A nanobody against Replication factor A protein 3

The starting design is a nanobody (VHH) that rests all three CDR loops against strands and loops of Replication factor A protein 3 from Pucciniomycotina. Every structure and binding effect described here is computed, and nothing has been measured. Residues are numbered sequentially along each chain, not by an antibody scheme.

Target sequence, possibly one domain of the protein: MERPTPRVNSARLQDHIGKTVRLIGKVISLEGESALLETSDSGQVTVKLSRTSNFADVYVEVIGRVSEDLSITELASINMGDKIDMDLVEKTVELTHRHPDIFPSSE

Starting nanobody: EVQLVESGGGLVQTGGSLRLSCTASGSISNFLRMGWYRQVPGTQYELVAGIDNGGNTKYEDSVKGRFTISRDNAKNTLYLQMNSLKPEDTGMYYCAGLRAGETEESWGQGTQVTVSS

Backbone model:
């Protein structure tokens, strides 16, 4: 059984190059085929938008592949509303990475 | 800063039509969503029609089938086509939108719509 897609912040992107991740961010700008998101650790990440993308809320969750330049190529996204506790998101990201054996996995 | 300026309001008889326009001083492609709100004096603002960045629309129940929201990114303009107007549609109509990077909507000054019997 494959492990669930990891949730990351900006600091953890370089450890996931070439992998699919999930990231919650605040939409800072939309520029043609890309968006800039502010992450839970107050970083920024560029998302290369899919053709079916619809970033319509202040906060979105992006599922996508991390590129060498640490951008994320969007595979899917979820509008998350206008109010998200990003401090809680950050704590959840760090807890998940510090305690990988608590989450379901298979050998 | 972006400024939103409404136009196209006025006095119209029951059953008539109006088209409201909202022109932005900057690009509307950076808006996550935009909409038209109305206020009858002494009441809260209500969303009349909304359109998001992907073109999905939402309408208040009492205007469905009569009003159509649309946007033209090339002209930086949001429209509200209002057909089959009724006296209860009377009110001040505001254009508003939420830009990427902001947490509060930008609002226009409003345009008055008055529907007479």
């Amino acid at each position: 059984m494959e492990r669930p897609t990891p949730r990351v912040n900006s600091a953890r992107l370089q450890d996931h190059i070439g992998k699919t991740v999930r990231l919650i961010g605040k939409v800072i700008s939309l520029e043609g085929e890309s968006a800039l998101l502010e992450t839970s650790d107050s970083g920024q990440v560029t998302v290369k938008l899919s053709r079916t993308s619809n970033f319509a809320d202040v906060y979105v969750e992006v599922i996508g592949r991390v590129s060498e330049d640490l951008s994320i190529t969007e595979l899917a996204s979820i509008n998350m509303g206008d109010k998200i506790d990003m401090d809680l998101v950050e704590k959840t990201v760090e807890l998940t990475h510090r305690h990988p054996d608590i989450f379901p996995s298979s050998e | 800063e972006v400024q939103l300026v409404e136009s196209g309001g006025g006095l119209v008889q029951t059953g008539g039509s109006l088209r409201l326009s909202c022109t932005a001083s900057g690009s509307i492609s950076n808006f996550l969503r935009m909409g038209w709100y109305r206020q009858v004096p002494g009441t809260q603002y209500e969303l009349v029609a909304g359109i998001d960045n992907g073109g999905n629309t939402k309408y208040e129940d009492s205007v469905k089938g009569r009003f159509t929201i649309s946007r033209d990114n090339a002209k930086n303009t949001l429209y509200l086509q209002m057909n089959s107007l009724k006296p209860e549609d009377t009110g001040m109509y505001y254009c508003a939108g939420l830009r990427a990077g902001e947490t509060e909507e930008s609002w226009g000054q409003g345009t008055q719509v008055t529907v007479s019997s």

In CDR1, N30 hydrogen-bonds to the backbone of target L30, and L32 lies against target V27, A56 and D57. R33 hydrogen-bonds to the backbone of target A56 and forms a salt bridge with target D82. In CDR2, D52 and the backbone of G54 hydrogen-bond to target N54, and D52 also touches target A56. In CDR3, A100 sits on target V27 and S29, while G101 pairs backbone to backbone with target V27.

Each round changes the nanobody and compares it with the reference, the best design so far.

Round 1 tries N30D+L32Y, which ranks lower than the start. The variant has no reliable modelled placement. Charge beside the backbone of target L30, or a ring in leucine's place against target V27, could be responsible.

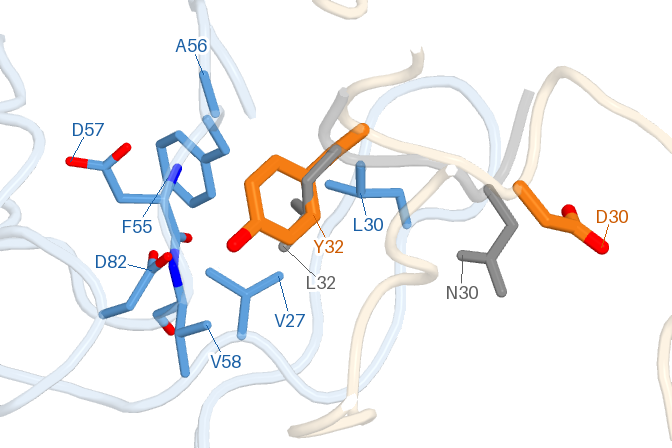
N30D+L32Y laid onto the earlier pose near target V27, L30 and A56, with old side chains gray, new ones orange and target residues blue. Throughout, dashed lines are the polar contacts of just the one model drawn; the description keeps to bonds found in a majority of the models.

With G54K+G101A, round 2 ranks worse, and the pose is uncertain. Both glycines bonded to the target through their backbones. Adding a side chain can crowd such close approaches, but either change could be the cause.

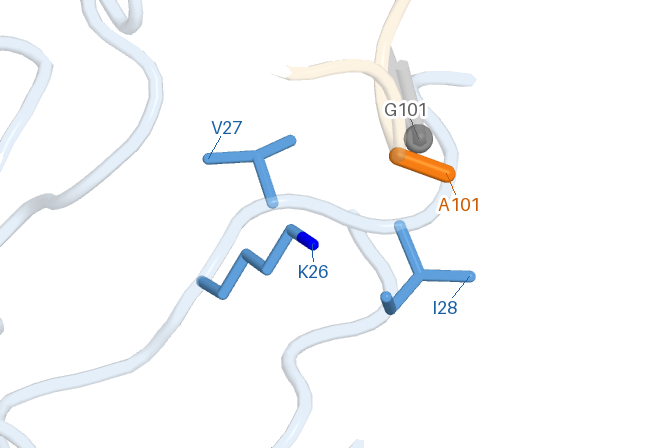
G101A beside target K26, V27 and I28.

In round 3, D52R is predicted to be beneficial and becomes the reference. Arginine gives up the hydrogen bond to target N54 and instead lies against target N54 and A56. Binder L32 gains contact with target F55, while binder N30 loses its backbone bond. A positive charge may suit a surface bearing D57 and D82 better than a negative one, although R52 forms no salt bridge itself.

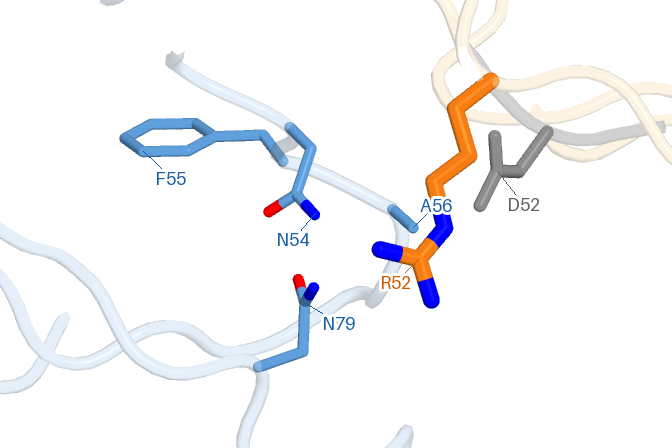
D52R with target N54, F55, A56 and N79.

T103S, in round 4, is predicted to be neutral and is not kept. This CDR3 threonine only grazes target K26 and V58. Serine hydrogen-bonds to that lysine, but an exposed bond competes with water and may be worth little.

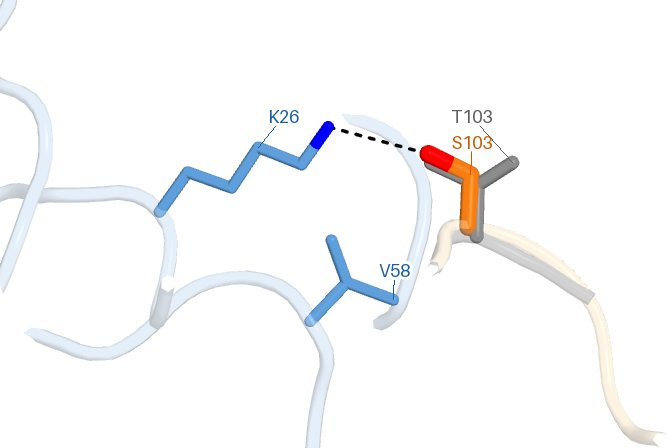
T103S near target K26 and V58.

Round 5 tests E102Q, and the ranking holds about level, so the reference stays. Either side chain merely brushes target V58, suggesting that the charge here matters little.

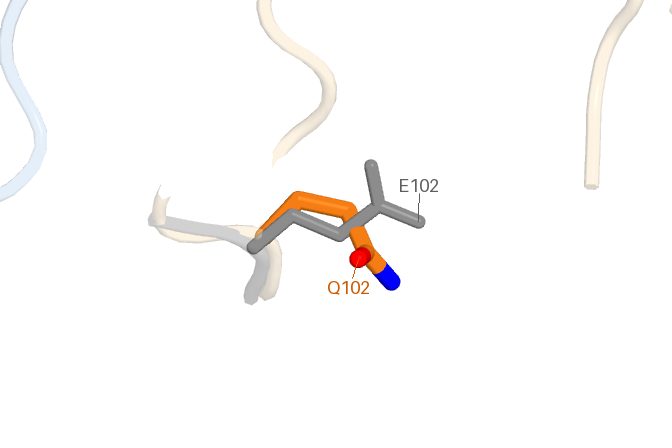
E102Q, with no target residue close enough to draw.

The modelled interface improves with N53W in round 6, and the change is carried forward. The CDR2 asparagine touched target L30, whereas tryptophan reaches target L49 as well. Its broad ring probably shields these leucines from water better than a small amide can.

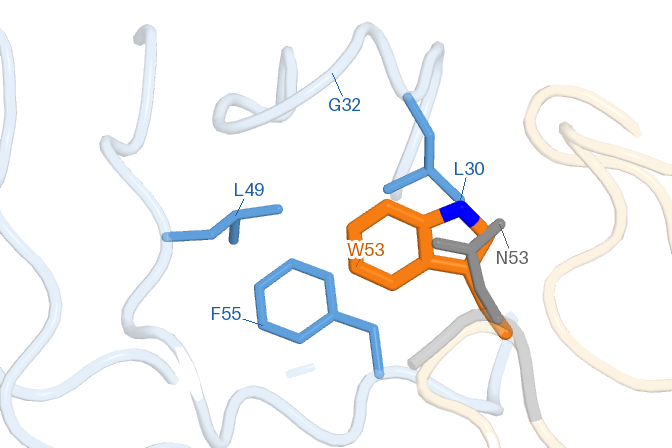
N53W among target L30, G32, L49 and F55.

L32F+L98F ranks far lower in round 7 and yields no dependable pose. In the reference, binder L32 nestles among target V27, L30, F55 and A56, and CDR3's L98 rests on target V58. Phenylalanine keeps the hydrophobic character, so size or shape may be the problem at one or both sites.

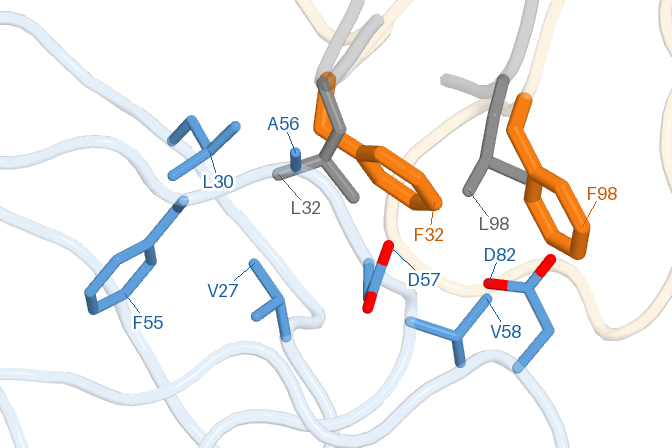
L32F+L98F near target V27, L30, F55, A56 and V58.

Round 8 brings R33N+A100Y, and predicted affinity is much lower, with the placement unresolved. Asparagine cannot reproduce the salt bridges that R33 now makes to target D57 and D82. Tyrosine also adds bulk where alanine sat against target S29 and L30. Either could be costly.

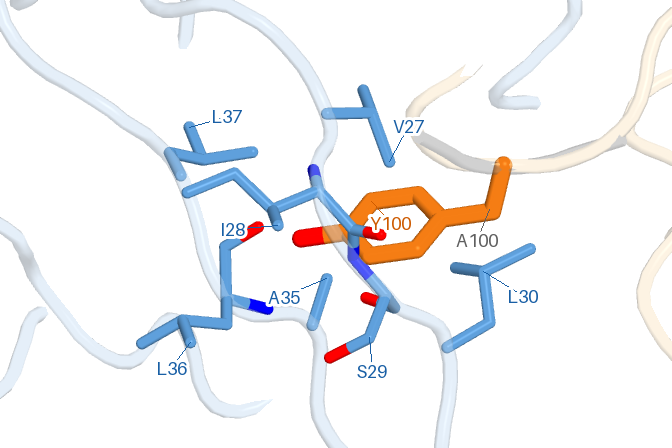
A100Y laid onto the earlier pose beside target V27, I28, S29 and L30.

For L32M+L98S, round 9 gives a far worse ranking and no trustworthy pose. Flexible methionine replaces a branched side chain in the hydrophobic patch, and serine removes most of the bulk that met target V58. Their effects cannot be separated.

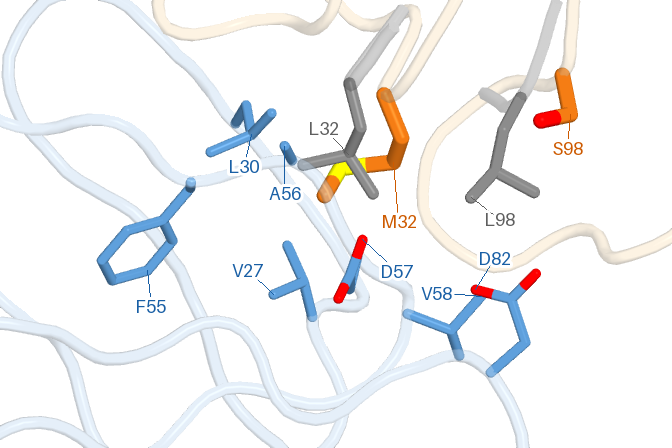
L32M+L98S near target V27, L30, F55, A56 and V58.

A100L is strongly deleterious in the round 10 prediction. Leucine keeps alanine's contacts with target S29 and L30 and adds target V27. However, binder G101 loses its backbone bond to target V27, and binder L32 loses target F55. The larger side chain seems to prop the loop away, so an added contact comes at the expense of better ones.

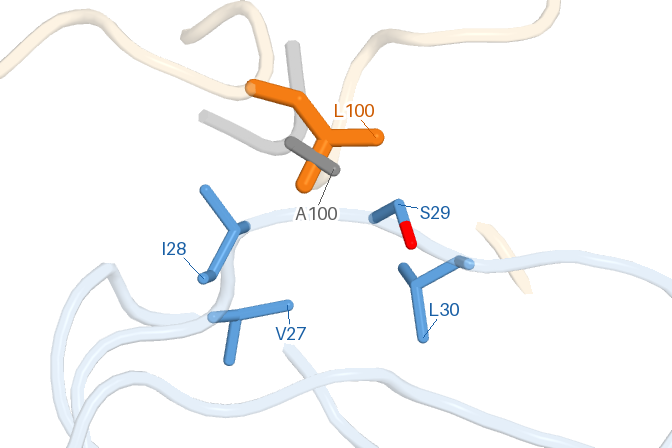
A100L against target V27, I28, S29 and L30.

Round 11, R33N+W53D, ranks much worse and cannot be placed with confidence. It removes the arginine that paired with target D57 and D82, and puts a carboxylate where tryptophan covered target L30 and L49. Both are plausible liabilities.

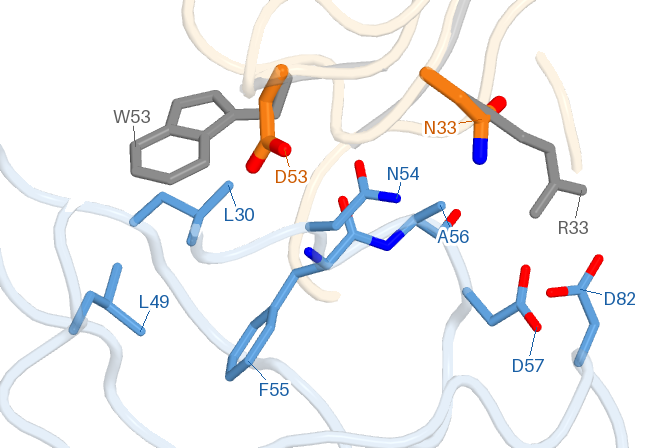
R33N+W53D laid onto the earlier pose near target L30, L49, D57 and D82.

With T103V in round 12, predicted affinity is essentially unchanged, and threonine stays. Valine skims target K26 and V58 just as threonine does, so the hydroxyl appears dispensable.

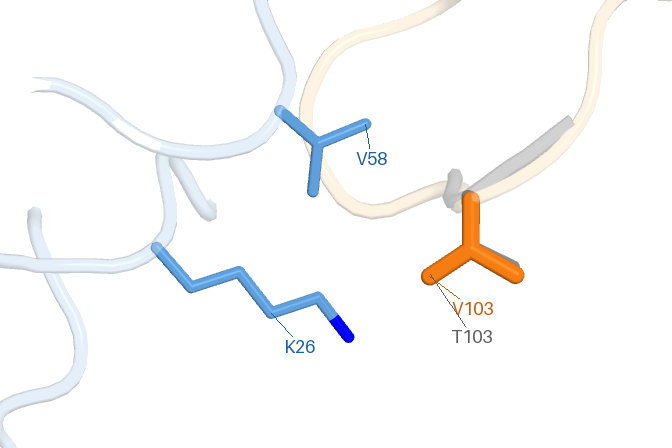
T103V near target K26 and V58.

E102I ranks lower in round 13. Isoleucine, like glutamate, hardly reaches target V58, so the contacts do not explain the drop. Since glutamine was tolerated, this position may simply prefer a polar side chain.

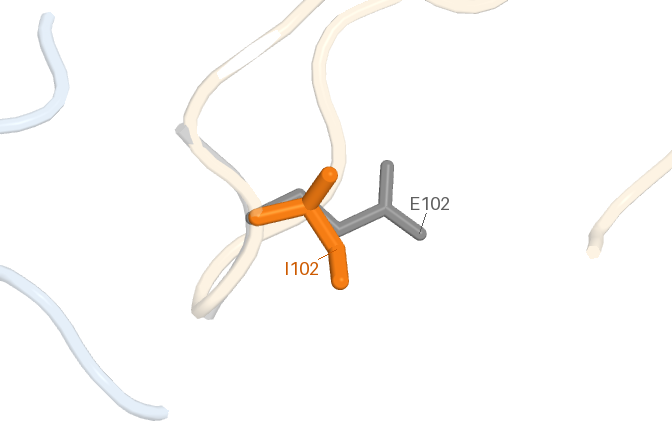
E102I, with no target residue near enough to show.

In round 14, L32Y+R52M makes the modelled interface deteriorate sharply, leaving no credible pose. Tyrosine enlarges the side chain facing target V27 and F55, while methionine removes the positive charge beside target N54 and A56. Neither can be singled out.

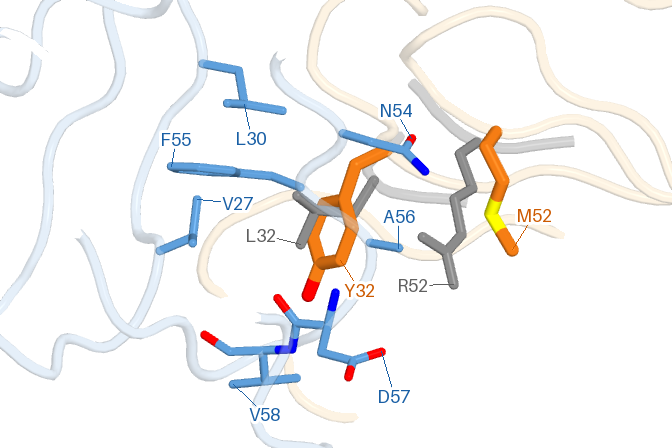
L32Y+R52M near target V27, L30, N54, F55 and A56.

G54R+T103S ranks higher in round 15 and becomes the reference. Glycine had only a glancing contact with target S53. Arginine lies along target R51 and S53 and hydrogen-bonds to the backbones of target S50 and S53, while serine again bonds to target K26. Binder W53 gains a bond to the backbone of target F55, and binder L98 gains contact with target D57, though binder A100 loses target L30. T103S was neutral on an earlier reference, so G54R is the likelier source of the gain, perhaps because its long side chain can reach backbone carbonyls.

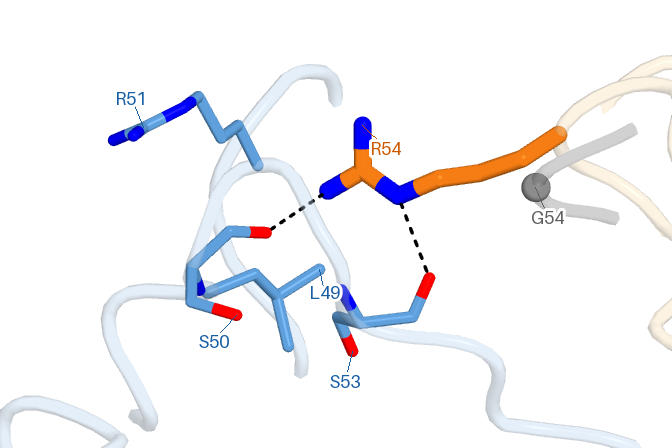
G54R beside target L49, S50, R51 and S53.

Predicted affinity is far lower for L32D in round 16, and no pose is well supported. This lone change puts a charge among target V27, L30, F55 and A56. It probably both forfeits leucine's packing and pays to strip water from the carboxylate.

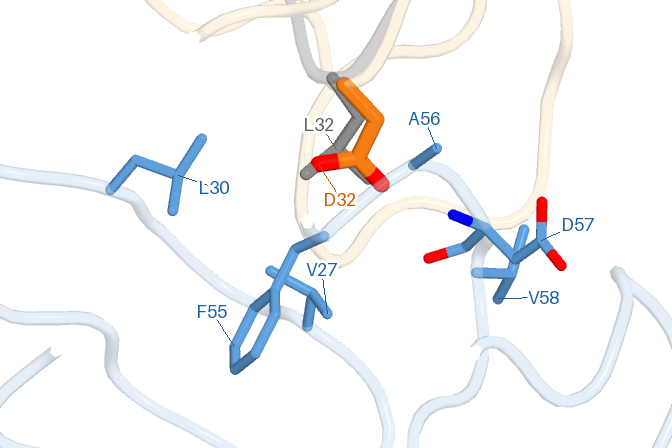
L32D laid onto the earlier pose among target V27, L30, F55 and A56.

Round 17 combines L32Y+S103D and ranks far worse. Tyrosine keeps leucine's partners and also packs against target D57, bonding to its backbone, and binder R54 gains a bond to the backbone of target R51. Aspartate loses serine's bond to target K26 and sits loosely near target K26, V58 and D82. The added contacts do not account for the result. A strained fit for the ring, or repulsion from target D82, might contribute.

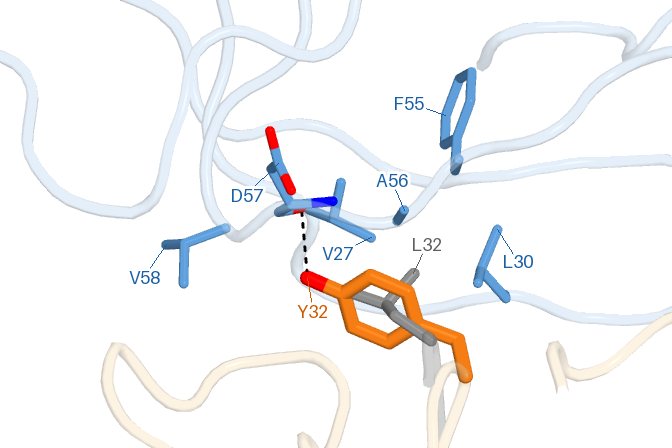
L32Y among target V27, L30, F55, A56 and D57.

The best design is the round 15 reference, carrying D52R+N53W+G54R+T103S. It ranks far better than the start, and its predicted interface is moderately confident.

Final nanobody: EVQLVESGGGLVQTGGSLRLSCTASGSISNFLRMGWYRQVPGTQYELVAGIRWRGNTKYEDSVKGRFTISRDNAKNTLYLQMNSLKPEDTGMYYCAGLRAGESEESWGQGTQVTVSS

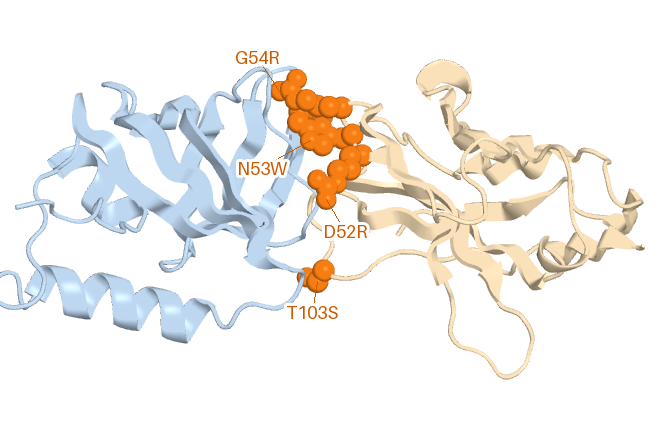
The whole final complex, with the target pale blue, the binder pale orange and side chains that differ from the start as orange spheres.

Against this target, the predictions favor leucine at binder position 32, seated among target V27, L30, F55 and A56, and arginine at 33, facing target D57 and D82. Every variant altering either ranks lower, although only L32D was tested alone. In CDR2 they favor long or broad side chains: arginine at 52 along target N54 and A56, tryptophan at 53 over target L30 and L49, and probably arginine at 54 reaching the backbone of target S50 and S53.

In CDR3 they favor a small residue at 100, which appears to let G101 pair with the target strand at V27 and I28. Binder G101 and L98, the latter against target D57 and V58, are sensible to keep, though neither was changed alone. Position 102 accepts glutamate or glutamine, and 103 accepts threonine, serine or valine. The predictions argue against bulk at 100, isoleucine at 102, and negative charge at 32 or 52, with weaker evidence against aromatic rings at 32.